# Fitting a nanobody to a VOC domain-containing protein

How can a few loops grip a surface that mixes hydrophobic side chains, exposed backbone and charges of both signs? This is the problem posed by a largely β-stranded site on a VOC domain-containing protein from the Terrabacteria group.

Target sequence: MIKGINHIGMAVKSIDETLGLLSGIFGAKEIGRKAFPDIGQTSCLVVIGDSKYELMEPLGSEGIVPKFLAKNGEGFHHISLVSNDLDADCANLESHGVKIIARAGTTAFTHPKTTGGIVYEIEEIKG

Starting nanobody: QVQLVESGGGLVQAGGSLRLSCAASGLTISFYSMGWFRQAPGKEREFVAAISRGGSTYYADSVKGRFTISRDNSKNTQYLQMNSLKPEDTAVYYCAADPWDTLPNMKDAQYWGQGTQVTVSS

Structure prediction before any mutation:
Amino acid sequence: MIKGINHIGMAVKSIDETLGLLSGIFGAKEIGRKAFPDIGQTSCLVVIGDSKYELMEPLGSEGIVPKFLAKNGEGFHHISLVSNDLDADCANLESHGVKIIARAGTTAFTHPKTTGGIVYEIEEIKG
Amino acid sequence: QVQLVESGGGLVQAGGSLRLSCAASGLTISFYSMGWFRQAPGKEREFVAAISRGGSTYYADSVKGRFTISRDNSKNTQYLQMNSLKPEDTAVYYCAADPWDTLPNMKDAQYWGQGTQVTVSS
Repeated sequence: MIKGINHIGMAVKSIDETLGLLSGIFGAKEIGRKAFPDIGQTSCLVVIGDSKYELMEPLGSEGIVPKFLAKNGEGFHHISLVSNDLDADCANLESHGVKIIARAGTTAFTHPKTTGGIVYEIEEIKG
Repeated sequence: QVQLVESGGGLVQAGGSLRLSCAASGLTISFYSMGWFRQAPGKEREFVAAISRGGSTYYADSVKGRFTISRDNSKNTQYLQMNSLKPEDTAVYYCAADPWDTLPNMKDAQYWGQGTQVTVSS
């Protein structure tokens, strides 16, 4: 079952520049930062009030973030939703004609053509 | 500056109970998975318990049924209730916090406390 919003994913050119701006204007706070070289990005988790955001910057020239930036510039990339049962939620999505374009471990991504032009990440967090 | 501060350790007889606390400052635990690890002298650090942001709990087999992890987001604190303690539970206990939702695998958690000693005498 989908339990709510986990975070909003944003493709950015520089985590430090974007975090500096969001900290100054909205009181955003960094809560974690991690390199993901296998998918070509560094991610920074940021909170504003009770909402969480993932800032994603390129780590090299490959991966979804450089491609997104080249096509769209900086912007919202995805909405992440919490699932308590990823298998069941993905089966339900597929039964409604949603295409799952990537699935690894506890996460899955939807193809935006099957979800109204929006990329959804479904992340399993049991509880 | 992030700090995780463990307390509640000490000396206790076998069969006794202790409650460990981990108070966080510089982070809001509601955004984190929280955990407990322990390390006995000459051994590797081992997983004890974890609790997800959603409240799901995970335990090592050696403590299941005896230990209970909990969190109080309003006090920015997590707890480990340790019952039916055994000499084998003697270790330094470490609080861990991780924002990346890597449960049950918190061995690479982003934040760690300094530890609190638990000694169980027979």

All structures and outcomes here come from prediction, and none has been measured. Numbering is sequential along each chain, not by an antibody scheme. Every substitution is in the binder, and each variant is compared with the parent sequence, the best design so far.

## S to E at position 56, W to H at position 100

In CDR2, S56 rests against target K126 and hydrogen-bonds to its backbone. In CDR3, W100 lies across target G32, R33, K34, F36, S43 and L45. Replacing both is predicted to be severely damaging.

No reliable binding pose emerges. Histidine probably cannot cover the same patch as tryptophan, although the glutamate may share the blame.

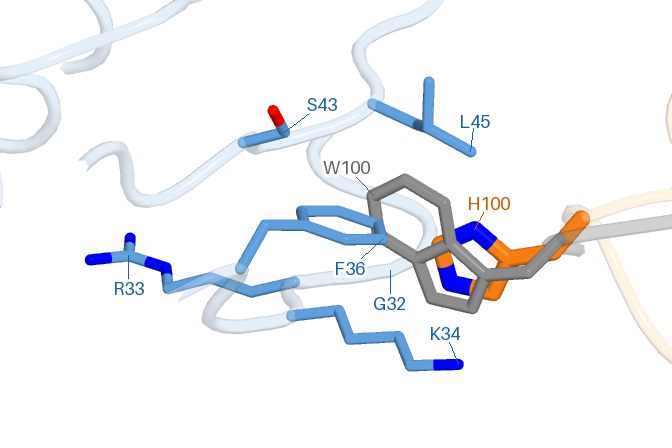
W to H at position 100 beside target G32, R33, K34, F36, S43 and L45, with the old side chain gray, the new one orange and target residues blue. The close-ups each come from a single predicted structure, whose polar contacts are dashed; a bond that most other predictions lack is treated as absent in the text.

## S to K at position 30, G to F at position 54

S30 in CDR1 has no lasting contact, and G54 in CDR2 only grazes target I125 and G127. This variant comes out ahead in the prediction and becomes the parent sequence.

K30 forms a salt bridge with target D50, while F54 packs against target V82 and I125. New hydrogen bonds join binder Y58 to the target K126 backbone and the binder P99 backbone to target K52. Binder Q110 gains one to the target I31 backbone as binder Y32 loses its own. Charge pairing and hydrophobic burial both plausibly help, but their shares cannot be separated.

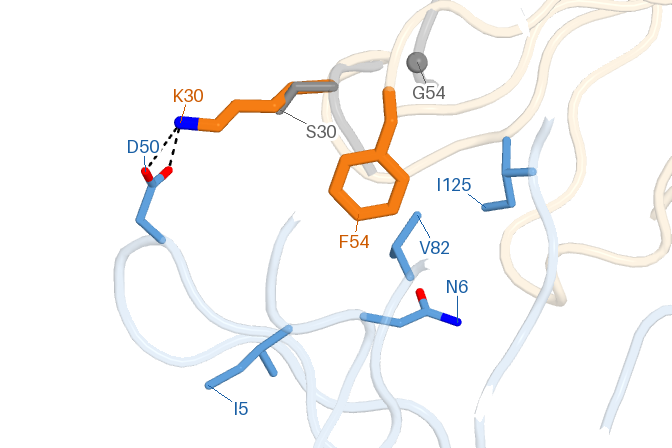
S to K at position 30 and G to F at position 54, with target I5, N6, D50, V82 and I125.

## F to Y at position 31, Y to S at position 32

In CDR1, F31 sits against target V47 and D50, and Y32 brushes target I31. The pair of substitutions ranks worse.

Y31 keeps the packing and adds hydrogen bonds to target G49, D50 and K52, while S32 has no steady partner. Binder P99 loses target L45, and binder Q110 loses its bond, though binder L27 and Y111 now reach target I31. The added bonds may not repay a disturbed CDR3.

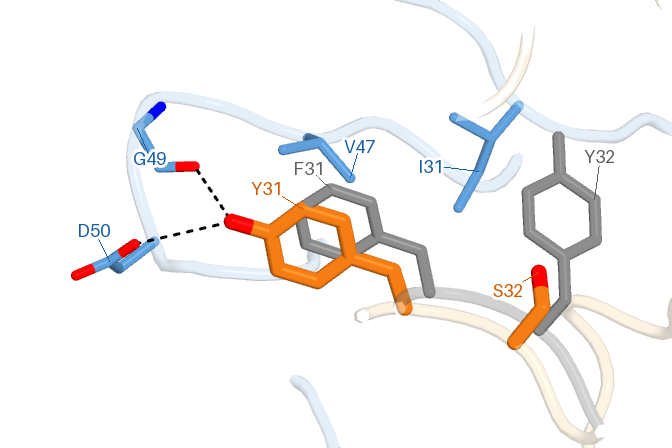
F to Y at position 31 and Y to S at position 32, with target I31, V47, G49 and D50.

## T to D at position 28

T28 in CDR1 makes no steady contact with the target. Aspartate here is predicted to be beneficial, and it joins K30 and F54 in the parent sequence.

D28 has no steady contact either, but the binder F31 backbone gains a hydrogen bond to target K52. The effect may be indirect, through loop shape or overall charge.

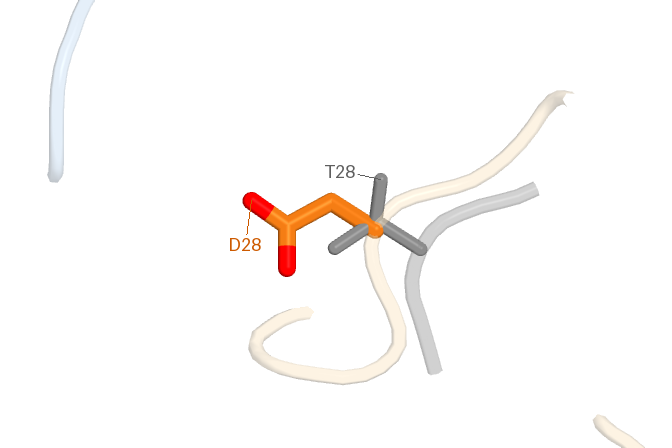
T to D at position 28, with no target residue near enough to draw.

## Y to Q at position 32

Y32 meets target I31 only lightly. The calculation strongly disfavors glutamine in its place.

Q32 finds no stable partner, and the hydrogen bonds from binder F31 to target K52 and binder Q110 to target I31 disappear. The tyrosine ring may brace its neighbors despite contributing little direct contact.

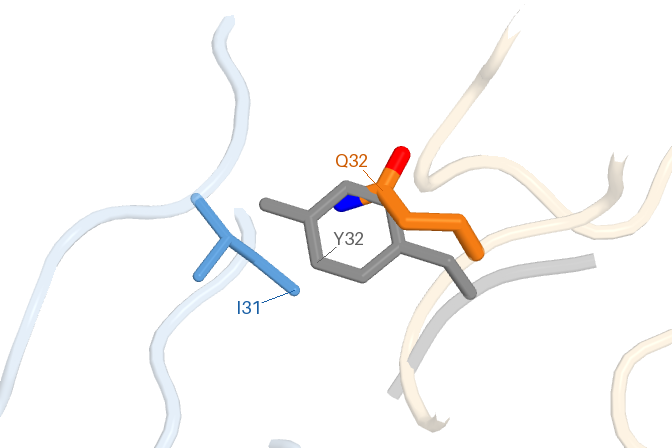
Y to Q at position 32, beside target I31.

## R to K at position 53

R53 in CDR2 hydrogen-bonds to the side chain and backbone of target N6, close to the like charge of target K52. With lysine, the design ranks far worse.

K53 keeps the unfavorable charge proximity without the bonds to N6. Target K52 also loses its hydrogen bonds to binder F31 and P99 and its salt bridge with binder D101, despite some new packing elsewhere. Arginine's flat guanidinium group, with its several donors, probably organizes this region in a way that charge alone cannot.

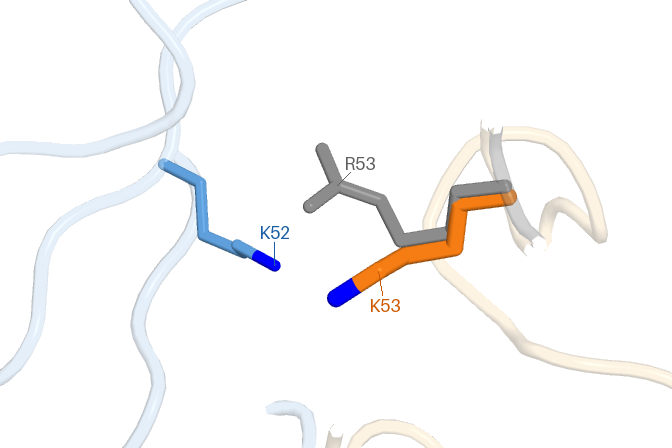
R to K at position 53 near target K52, with the old binder superimposed on the new pose.

## R to W at position 53, Y to R at position 58

R53 bonds to target N6, and Y58 to the backbone of target K126. Exchanging these CDR2 residues leaves the variant behind in the prediction.

W53 packs on target N6 and K52, R58 lies against target G127, and binder Y32 regains its bond to target I31. Packing seems a poor trade for the lost hydrogen bonds, though neither substitution is isolated.

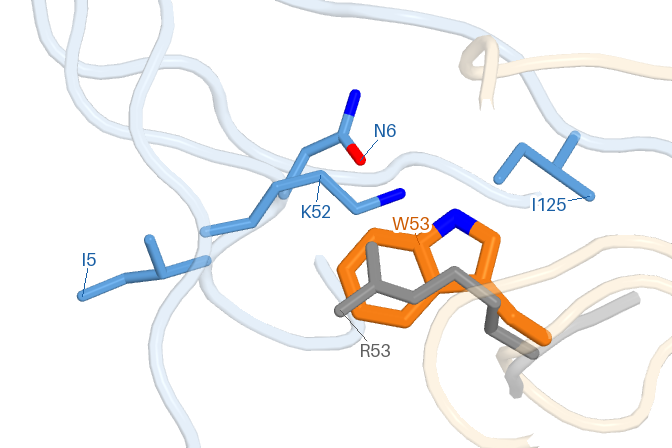
R to W at position 53, with target I5, N6, K52 and I125.

## Y to R at position 32

The parent's Y32 lies at the edge of target I31. Arginine here is predicted to be deleterious.

R32 touches I31 just as lightly. Binder F54 gains contact with target N6, but binder F31 loses its bond to target K52, and binder W100 slips off target G32. Again, tyrosine appears to support the surrounding loops.

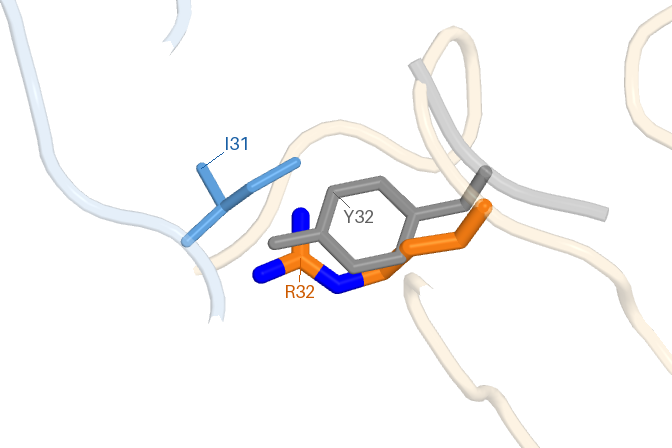
Y to R at position 32, beside target I31.

## F to L at position 31

F31 packs against target V47 and D50, and its backbone bonds to target K52. The leucine variant comes out far behind in the prediction.

L31 retains only the contact with V47. A smaller, branched side chain probably fills this space less well than a flat ring, although both are hydrophobic.

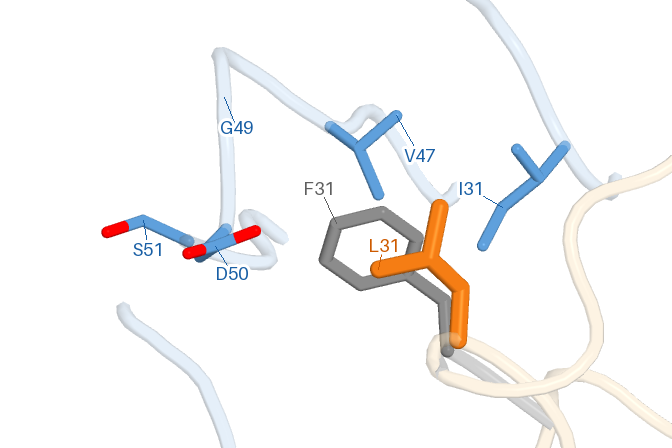
F to L at position 31, with target I31, V47, G49, D50 and S51.

## F to W at position 31, Y to H at position 58

F31 covers target V47 and D50, while Y58 reaches the target K126 backbone. The calculation disfavors this combination.

W31 spreads across target I31, V47, D50, S51 and K52, but H58 holds no steady contact. Binder P99 and Q110 lose their hydrogen bonds, while binder Y32 gains one. Either the bulkier ring at 31 or the shorter reach at 58 could be responsible.

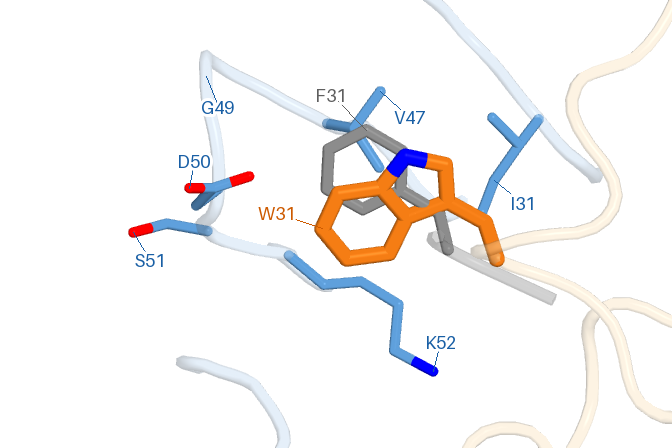
F to W at position 31, with target I31, V47, G49, D50, S51 and K52.

## F to I at position 54

F54 lies on the hydrophobic side chains of target V82 and I125. Isoleucine ranks worse.

I54 keeps both partners and adds target K3, but the bond between binder F31 and target K52 disappears. The ring may seat the binder better, though the local contacts do not explain the difference.

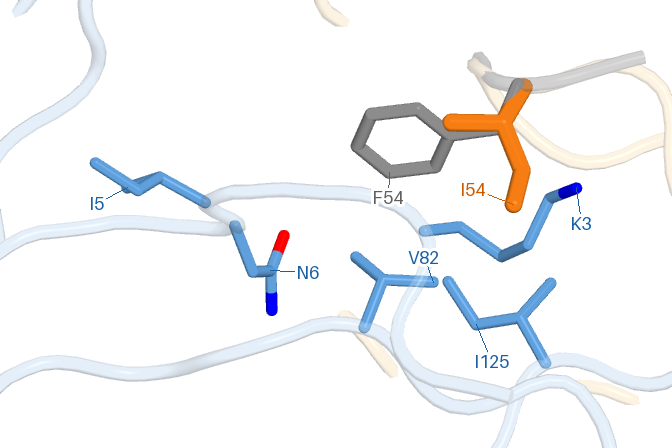
F to I at position 54, with target K3, I5, N6, V82 and I125.

## W to L at position 100, Q to L at position 110

In CDR3, W100 spans the patch that includes target F36 and L45, and Q110 bonds to the target I31 backbone. Two leucines are predicted to be highly deleterious.

The model finds no dependable pose. Leucine lacks both tryptophan's breadth and glutamine's polar amide, and either loss could matter.

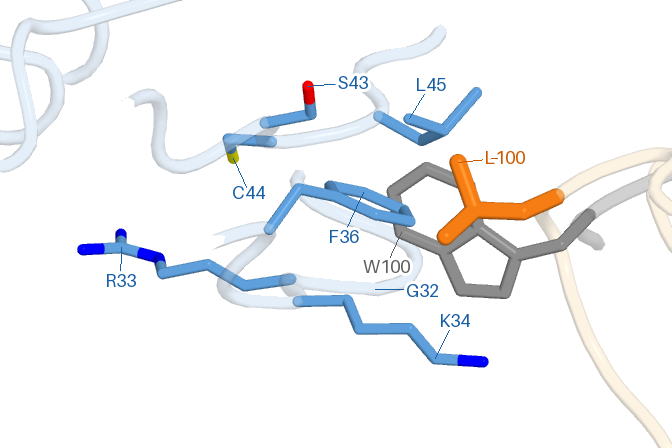
W to L at position 100, with target G32, R33, K34, F36, S43, C44 and L45.

## D to G at position 101

D101 in CDR3 forms a salt bridge with target K52. Removing its side chain is predicted to be damaging.

G101 merely grazes target E123. The lost charge pair is the likely cause, and glycine may also loosen the loop.

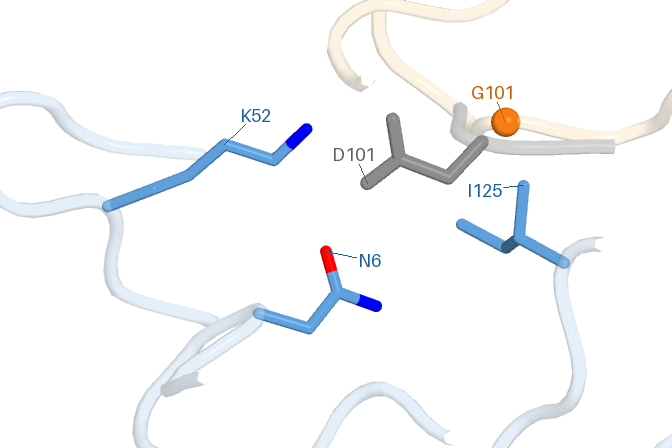
D to G at position 101, with target N6, K52 and I125.

## F to L at position 31, Q to K at position 110

F31 contacts target V47, D50 and K52, and Q110 bonds to target I31. Together, these substitutions rank far worse.

L31 keeps only V47, and K110 skims target I31 and G32. Binder R53 and F54 add packing, while binder W100 loses target G32. Leucine alone already carries a large penalty, so the effect of lysine is unclear.

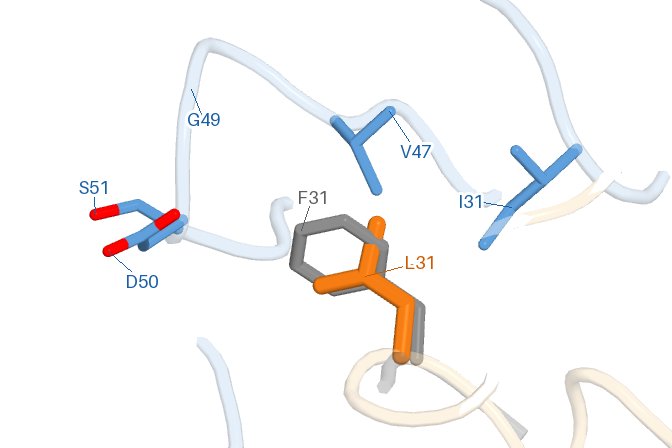
F to L at position 31, shown with target I31, V47, G49, D50 and S51.

## F to L at position 31, Y to L at position 58

F31 rests on target V47 and D50, and Y58 bonds to target K126. This variant is strongly disfavored by the calculation.

L58 only brushes target G127, but L31 retains all of phenylalanine's partners, including target K52. Since every L31 variant fares poorly, closeness of fit may matter more than which residues are touched.

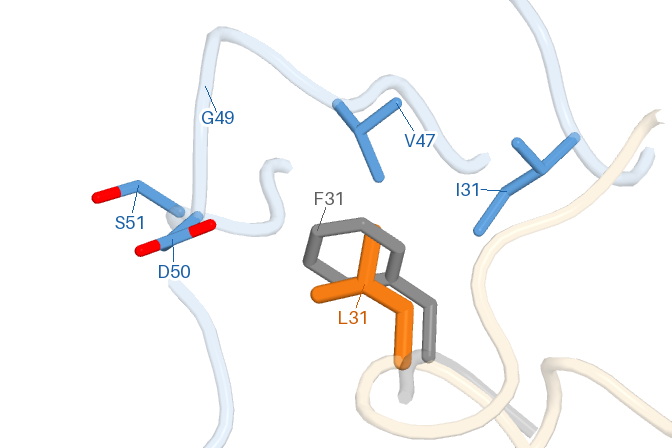
F to L at position 31, near target I31, V47, G49, D50 and S51.

## F to K at position 31, W to E at position 100

F31 and W100 pack against patches containing target V47 and L45, respectively. Making both charged puts the design far behind in the prediction.

No convincing pose remains. Two aromatic surfaces are gone, and burying charges in their place is probably costly.

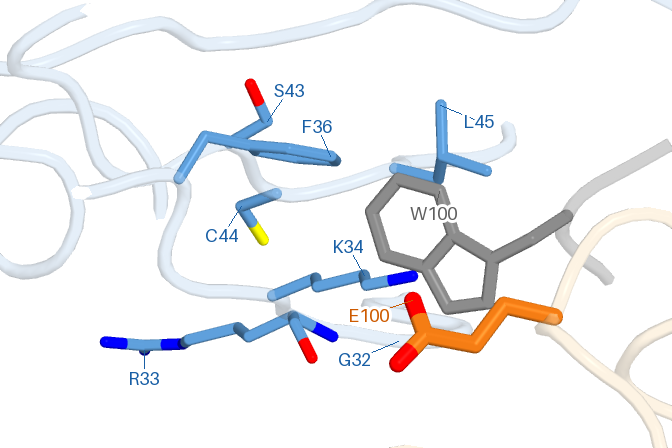
W to E at position 100, with target G32, R33, K34, F36, S43, C44 and L45.

## What this target asks of a binder

The best design carries D28, K30 and F54. It ranks far better than the start, and its predicted interface is moderately confident.

Final nanobody: QVQLVESGGGLVQAGGSLRLSCAASGLDIKFYSMGWFRQAPGKEREFVAAISRFGSTYYADSVKGRFTISRDNSKNTQYLQMNSLKPEDTAVYYCAADPWDTLPNMKDAQYWGQGTQVTVSS

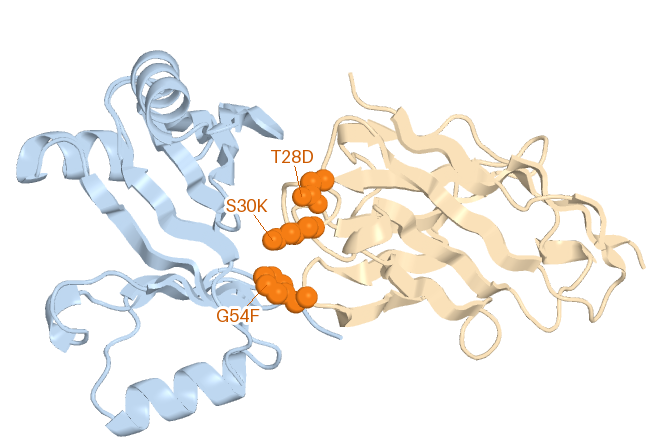
The final complex, with the target pale blue, the binder pale orange and side chains that differ from the start as orange spheres.

The predictions favor aromatic packing in three places: binder F31 on target V47 and D50, F54 on target V82 and I125, and W100 across the patch around target F36 and L45. Binder P99 adds packing on target I31 and L45. Every variant lacking W100 loses its pose, though each also carries a second substitution.

Around these, the calculation favors matched polar groups: binder K30 opposite target D50, D101 opposite target K52, and R53 bonded to target N6. Binder Y58 and Q110 bond to target backbone, but their individual worth is not isolated. Tyrosine at 32 and aspartate at 28 are preferred despite little or no direct contact.

The predictions argue against aliphatic replacements for the rings at 31 and 54, glutamine or arginine at 32, lysine at 53 and glycine at 101. Extra contacts are no guarantee of a higher rank, especially when the hydrogen bonds to target K52 and I31 are disturbed.